A binder for this site had to cover exposed aromatic and aliphatic side chains while also accommodating the charged groups and bare loop backbone around them. Burying a nonpolar surface is generally favourable, but a polar group buried along with it loses its water and needs a new partner. The target was an Rrf2 family transcriptional regulator from Actinomycetota, and the binder was an 83-residue minibinder. All structures and binding outcomes described here came from computational prediction, and none was measured.

Target sequence: MRLSARSEYGLLALIDMASAQDGRPLVTRDLAESRGIPSAFLEQLLADLRRAGLVRATRGPHGGFALARTAEEITALEIIEALEGPIAPSVCAPDACGREEGCAAASVWGDVSGAVRGALSGFTLARLAEEQTRLDRAPLTCSTRRSE

Starting binder sequence: SDREEAERLLELFRQKYETFVDAYENGASDDDLKALGNTVFLYFMQFEDIAINDPELADLYDEMDAAFKEFLAVYREYVRENN

Structure prediction before any mutation:
Amino acid sequence: MRLSARSEYGLLALIDMASAQDGRPLVTRDLAESRGIPSAFLEQLLADLRRAGLVRATRGPHGGFALARTAEEITALEIIEALEGPIAPSVCAPDACGREEGCAAASVWGDVSGAVRGALSGFTLARLAEEQTRLDRAPLTCSTRRSE
Amino acid sequence: SDREEAERLLELFRQKYETFVDAYENGASDDDLKALGNTVFLYFMQFEDIAINDPELADLYDEMDAAFKEFLAVYREYVRENN
Repeated sequence: MRLSARSEYGLLALIDMASAQDGRPLVTRDLAESRGIPSAFLEQLLADLRRAGLVRATRGPHGGFALARTAEEITALEIIEALEGPIAPSVCAPDACGREEGCAAASVWGDVSGAVRGALSGFTLARLAEEQTRLDRAPLTCSTRRSE
Repeated sequence: SDREEAERLLELFRQKYETFVDAYENGASDDDLKALGNTVFLYFMQFEDIAINDPELADLYDEMDAAFKEFLAVYREYVRENN
């Protein structure tokens, strides 16, 4: 399962809001420029996150967004579901029990869906923001050549 | 079919990406470049909606993913130069 660009950049935007420790709203244009993505794309992501109750728009001549709840209350599950839709098996809808692919397959996908939801619920935005801060200060995945 | 639509979106992405690069090299306005970049990104998003988790389209997705990374590199260069 791949993470869509919508989910990737939506999550990064939330991390940036969580890392703005003064709680100050972030201006959409500055955030889009910082991440090197088109503003219209980011605006669409922010609209989705606002509808899910994860961010709030603030009034002002420049417009801005901040977290609607604390980063410790927001889970990765909520973020992914806001951007991708509910993590649920599509094999067997609750109301259409049945004979599409068989009941055994639906049971397996129910267990898998529950495991995925459980794992994502264990990650908070606060934890993700702390990890991103460590990676930004010590980029272990990218060797930098310091010839001294 | 989903494959035909995904192939069409990849072609639209490539055409718009080439238009973006050409406009950038010829000094188009920031408004024009941002509009072109938005359109390139929208084609990518529409492609993802179709292909991201379809194993029958994995080869096409790998092609689009490579093209998208190429676009992002160019777009980020544009953004840095026009801060």

The starting design faced the target with its second and third helices. It covered the target's Ile37, Pro38 and Phe41, and reached the N-terminal stretch around the target's Arg2, Ser4 and Ala5. Each trial made one or more replacements in the reference, meaning the best design up to that point, and was compared with it.

Trial 1 combined N38V, Y61R and R76Q, and the modelled interaction got weaker. In the reference, the binder's Asn38 in helix 2 had rested against the target's Ala40. In helix 3, Tyr61 had lain against the target's Arg2, while Arg76 touched the target's Gly36 and hydrogen bonded to its Tyr9 and Arg35 backbone. The variant could not be placed reliably. Putting a positive charge near Arg2 or shortening residue 76 might have hurt, but the effects could not be separated.

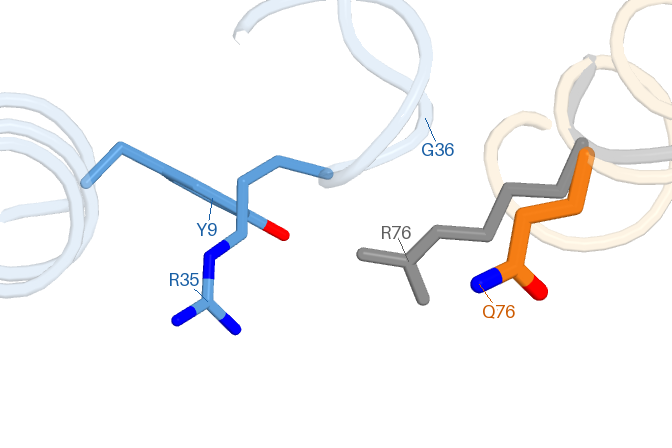
R76Q beside the target's Tyr9, Arg35 and Gly36, with the variant laid onto the earlier pose and the old side chain grey, the new one orange and target residues blue. Throughout, dashed lines are the polar contacts of just the one model drawn; some don't hold up in repeat predictions, and the text doesn't count them.

In trial 2, I52R strengthened the modelled interaction and was carried forward. The binder's Ile52, in helix 2, had contacted the target's Arg2 and Ser4. The pose now shifted, and the arginine lay against the target's Arg6 despite their like charges. The binder's Asp65 gained contact with the target's Ser4 and a hydrogen bond to its Ala5 backbone, and the binder's Phe41 exchanged the target's Pro38 for Ala40. The binder's Met45 and Glu48 lost their contacts with the target's Phe41 and Ser4, respectively. Arginines can stack their flat ends, but the gain may have owed more to the new pose as a whole.

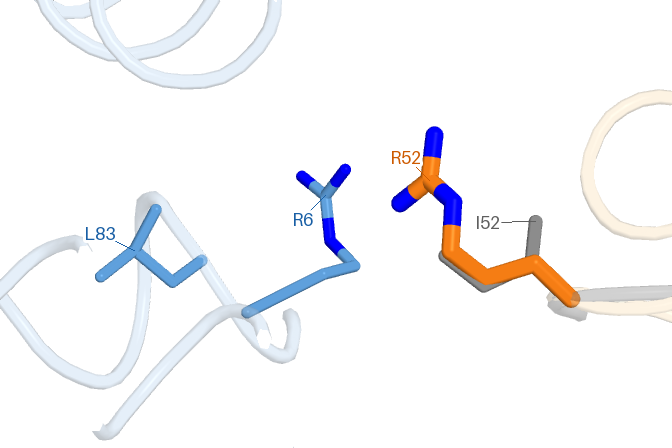
I52R with the target's Arg6 and Leu83, the old binder laid onto the new pose.

Trial 3, E48L, was predicted to be severely damaging. In the shifted pose, the binder's Glu48 in helix 2 had formed a salt bridge with the target's Arg6. Leucine could not supply that charge, and no dependable arrangement of the complex emerged. The acid had probably also made it easier for the binder's Arg52 to sit beside Arg6.

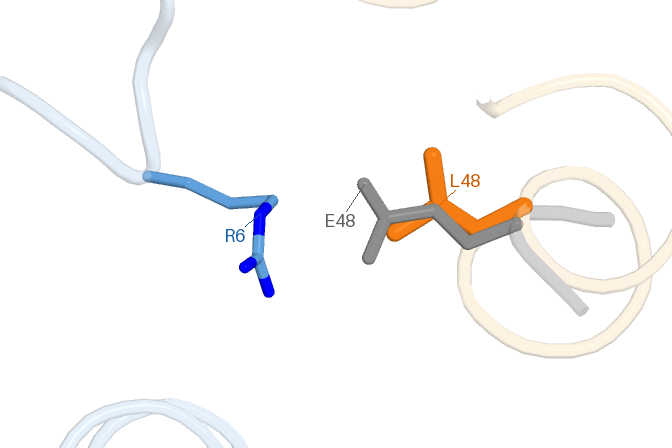
E48L next to the target's Arg6.

R76K, in trial 4, was predicted to be tolerated, with about the same result as the reference, which was kept. Lysine preserved the contact with the target's Gly36 but gave up the arginine's hydrogen bond to the target's Tyr9. That bond therefore seemed dispensable, at least while a long, basic side chain remained.

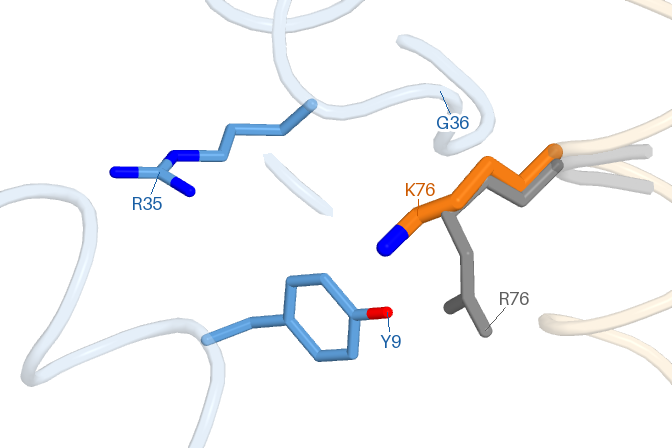
R76K with the target's Tyr9, Arg35 and Gly36.

With L72Y in trial 5, the modelled interaction got much weaker. The binder's Leu72, in helix 3, had nestled among the target's Tyr9, Ile37 and Phe41. The tyrosine variant yielded no trustworthy pose. A longer, rigid ring tipped with a hydroxyl was probably a poor match for a nonpolar space that leucine already filled.

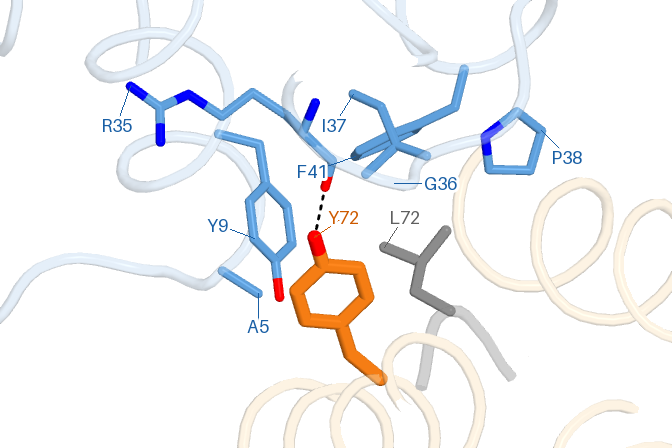
L72Y among the target's Ala5, Tyr9, Ile37, Pro38 and Phe41.

Trial 6 introduced F68W, which was predicted to be damaging. Tryptophan at this helix 3 position touched the target's Ala5 and Phe41, just as phenylalanine had, and the binder's Phe44 also gained contact with the target's Phe41. However, the binder's Asp65 lost its hold on the target's Ser4 and Ala5, and the binder's Lys69 lost its hydrogen bond to the target's Leu3 backbone. The larger ring may have propped the helix away from the N-terminal stretch.

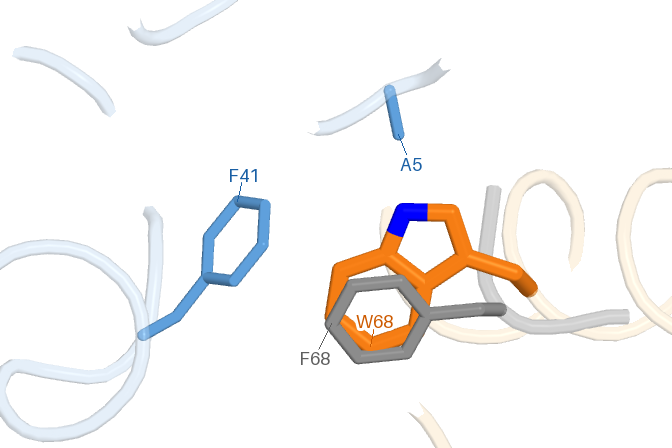
F68W with the target's Ala5 and Phe41.

The modelled interaction weakened sharply with D65R in trial 7. The binder's Asp65, in helix 3, had sat against the target's Ser4 and hydrogen bonded to its Ala5 backbone. A short carboxylate is well suited to accepting a bond from an exposed backbone NH near the start of a helix. Arginine could not play that part and brought bulk and positive charge, which plausibly explained why the variant's position on the target was uncertain.

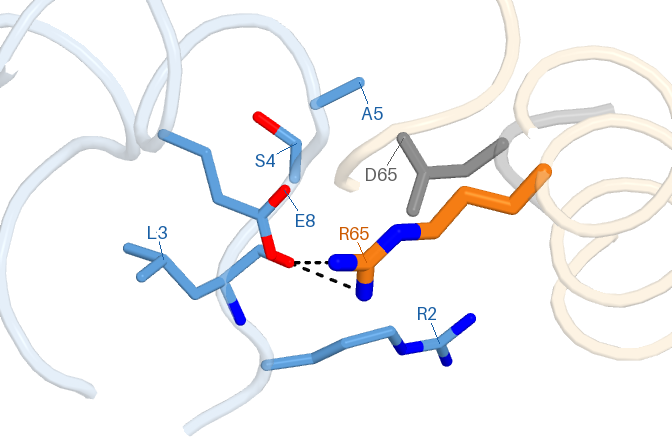
D65R beside the target's Arg2, Leu3, Ser4, Ala5 and Glu8.

Trial 8 brought together N38L, R76F and R80Y, a set predicted to be highly damaging. The binder's Asn38 had only grazed the target's Pro38, and Arg80, in the binder's tail, had only grazed the target's Ser34. The binder's Arg76 had engaged the target's Tyr9 and Gly36. No reliable complex was obtained. Trading polar side chains for greasy or aromatic ones may have suited this rim poorly, though no single replacement could be blamed.

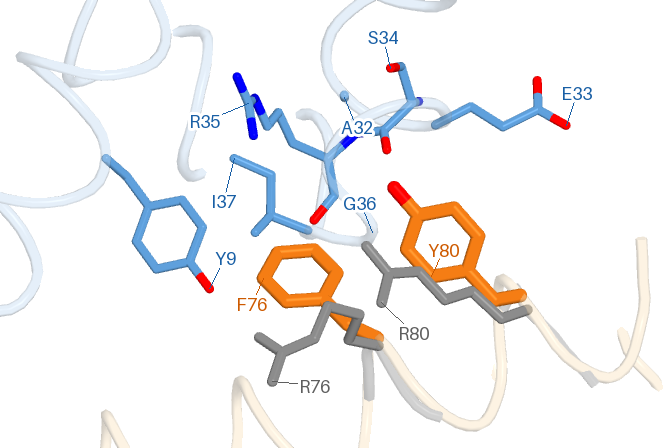
R76F and R80Y near the target's Tyr9 and its stretch from Ala32 to Ile37, with the variant laid onto the earlier pose.

R52F made the modelled interaction weaker in trial 9. It removed the like-charge pairing of the binder's Arg52 with the target's Arg6, and an aromatic ring can in principle stack on an arginine, yet the variant found no convincing pose. Since both isoleucine and phenylalanine fared worse than arginine, the position seemed to prefer a long, flexible, polar side chain.

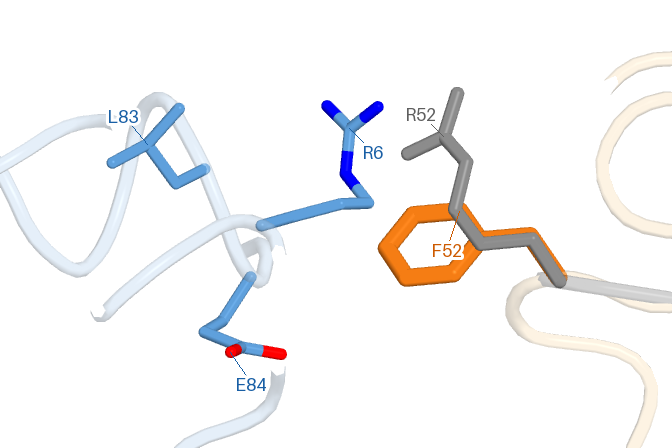
R52F with the target's Arg6, Leu83 and Glu84, the variant laid onto the earlier pose.

In trial 10, D65S, L72F and R80Q together left the modelled interaction far weaker. They altered the binder's link to the target's Ser4 and Ala5, its fit among the target's Tyr9, Ile37 and Phe41, and its slight touch on the target's Ser34, respectively. The pose was again unresolved. The result agreed with the earlier sensitivity of binder positions 65 and 72, without showing which mattered here.

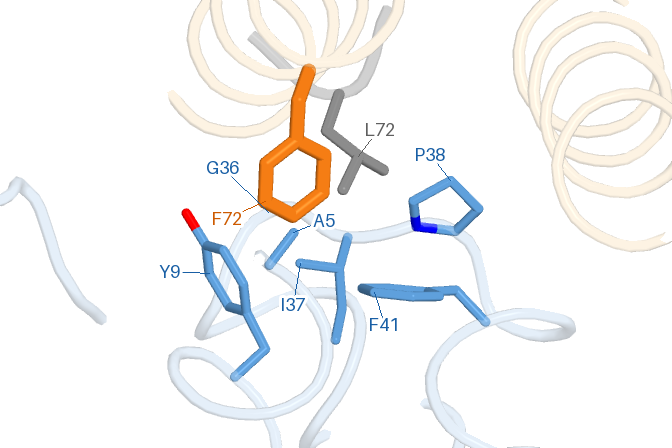
L72F among the target's Ala5, Tyr9, Ile37, Pro38 and Phe41.

K69R, in trial 11, was predicted to be advantageous and entered the reference. The binder's Lys69, in helix 3, had touched the target's Ser4 and Ala5 and hydrogen bonded to its Leu3 backbone. Arginine bonded to the backbone of both Leu3 and Ser4, lay against Arg2 and Ala5, and formed a salt bridge with the target's Glu8. Its broad guanidinium group could serve several acceptors at once, which apparently outweighed the nearby positive charge of Arg2.

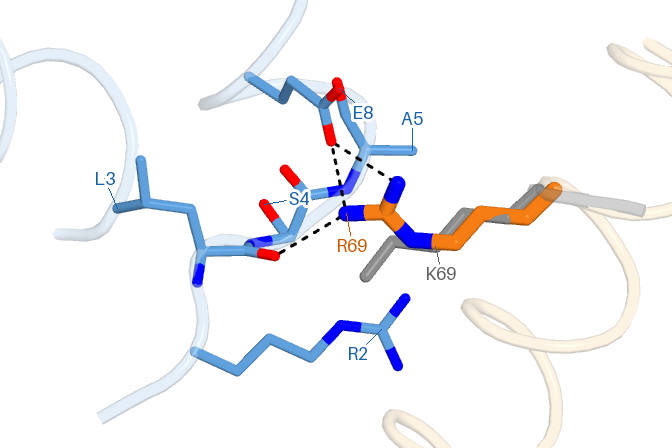
K69R with the target's Arg2, Leu3, Ser4, Ala5 and Glu8.

Trial 12 tested F41Y, and the modelled interaction got stronger, so the tyrosine was retained. The ring, on the binder's helix 2, kept its contacts with the target's Ala40 and Phe41 and now reached the target's Gln44. The binder's Asn38 also settled against the target's Ala40 and hydrogen bonded to its backbone. A hydroxyl probably suited this border between nonpolar and polar surface, although no hydrogen bond from it to the target was seen.

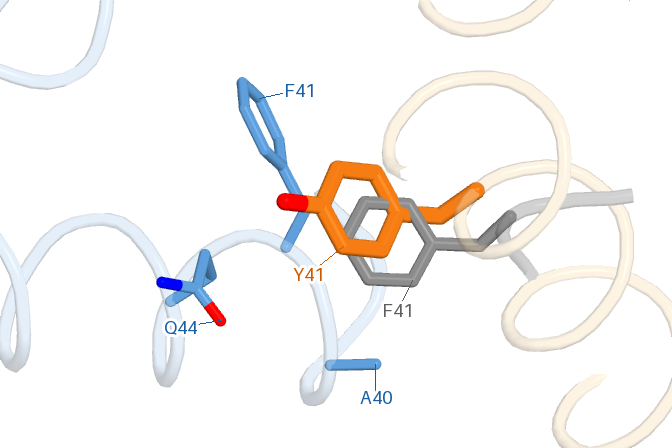
The binder's F41Y with the target's Ala40, Phe41 and Gln44.

For F71L in trial 13, the prediction was a much weaker interaction. The binder's Phe71, in helix 3, had rested on the target's Pro38, whereas leucine made no lasting contact with the target. The binder's Asn38 also lost the target's Ala40, and the binder's Val79 lost the target's Glu33. Aromatic rings pair well with proline, and this one may have steadied the surrounding interface too.

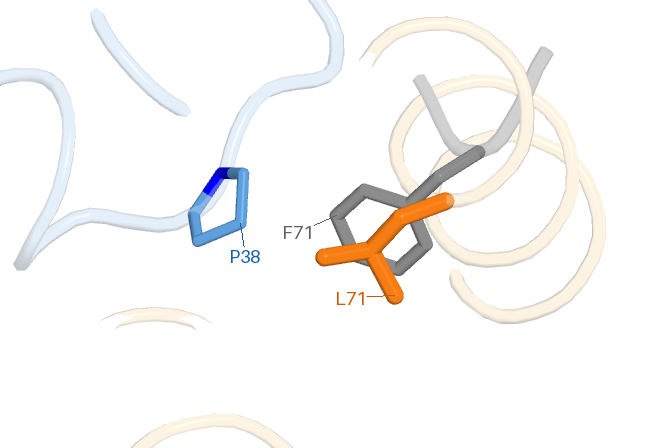
F71L beside the target's Pro38.

Trial 14, E18Q, left the modelled interaction essentially unchanged and was not adopted. Neither side chain at this position in the binder's helix 1 made steady contact with the target, which probably explained why removing the charge mattered so little.

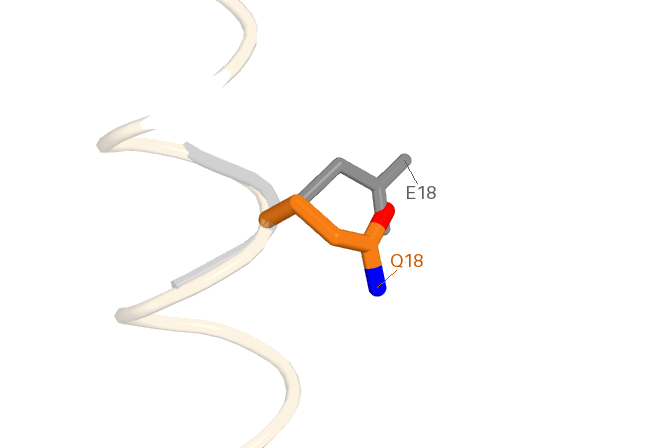
E18Q, with no target residue close enough to be drawn.

N83Q was predicted to be tolerated in trial 15, and the reference stayed as it was. The binder's C-terminal Asn83 had hydrogen bonded to the target's Glu33, which glutamine merely brushed. An exposed bond at a flexible chain end competes with water and was probably worth little.

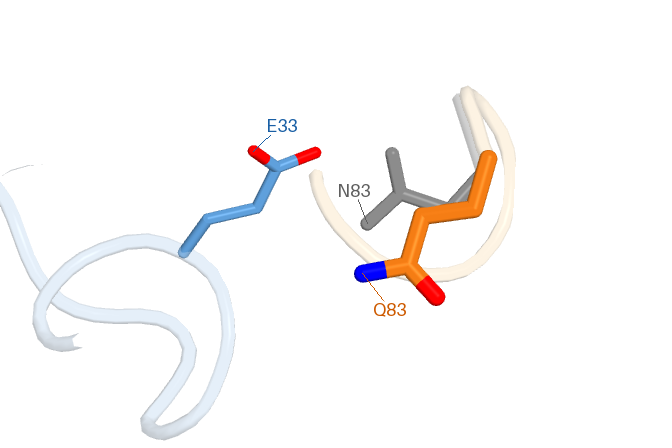
N83Q near the target's Glu33.

Trial 16 combined D30V, T39E and M45N, which were predicted to be advantageous and were carried forward together. All lay in the binder's helix 2, where positions 30 and 39 had no persistent target contact before or after. The binder's Met45 had leaned on the target's Gln44, which asparagine only just reached, and the binder's Val79 lost contact with the target's Glu33 and Gly36. The contacts did not explain the gain, and no replacement could be credited individually.

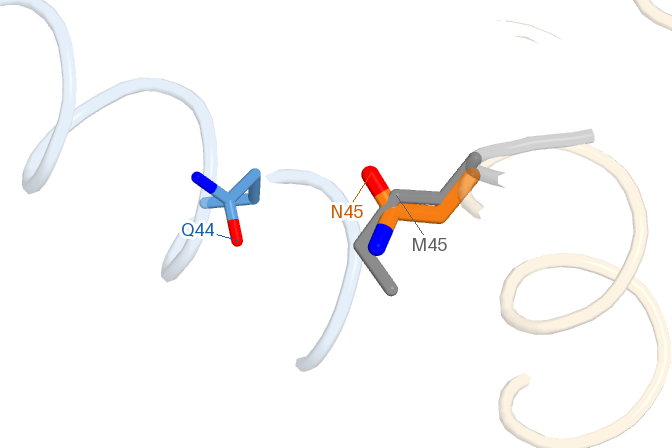
M45N beside the target's Gln44.

This design was the best overall, carrying D30V, T39E, F41Y, M45N, I52R and K69R. Its interface was predicted with confidence, and its modelled interaction was far stronger than that of the starting design.

Final binder sequence: SDREEAERLLELFRQKYETFVDAYENGASVDDLKALGNEVYLYFNQFEDIARNDPELADLYDEMDAAFREFLAVYREYVRENN

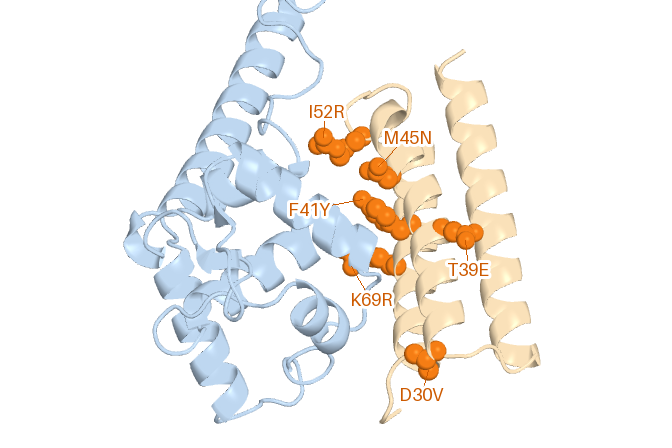
The whole final complex, with the target pale blue, the binder pale orange and side chains that differ from the start as orange spheres.

For this target, the predictions favoured a closely fitted nonpolar centre on the binder's helix 3: Phe68 against the target's Ala5 and Phe41, Phe71 on its Pro38, and Leu72 among its Tyr9, Ile37, Pro38 and Phe41. The binder's Tyr75, never varied, covered the target's Gly36 to Pro38. From helix 2, tyrosine was preferred at position 41, reaching the target's Gln44, with Asn38 hydrogen bonding to the target's Ser39 and Ala40.

Around that centre, the predictions favoured polar side chains matched to specific partners: Asp65 for the target's Ala5 backbone, Arg69 for its N-terminal backbone and Glu8, and Arg52 beside its Arg6. Glu48 was also worth keeping, although its salt bridge to Arg6 was not evident in the final model. Arginine or lysine served at binder position 76. The predictions argued against larger rings at positions 68 and 72, a smaller aliphatic side chain at 71, a charge reversal at 65, and nonpolar replacements at 48 and 52.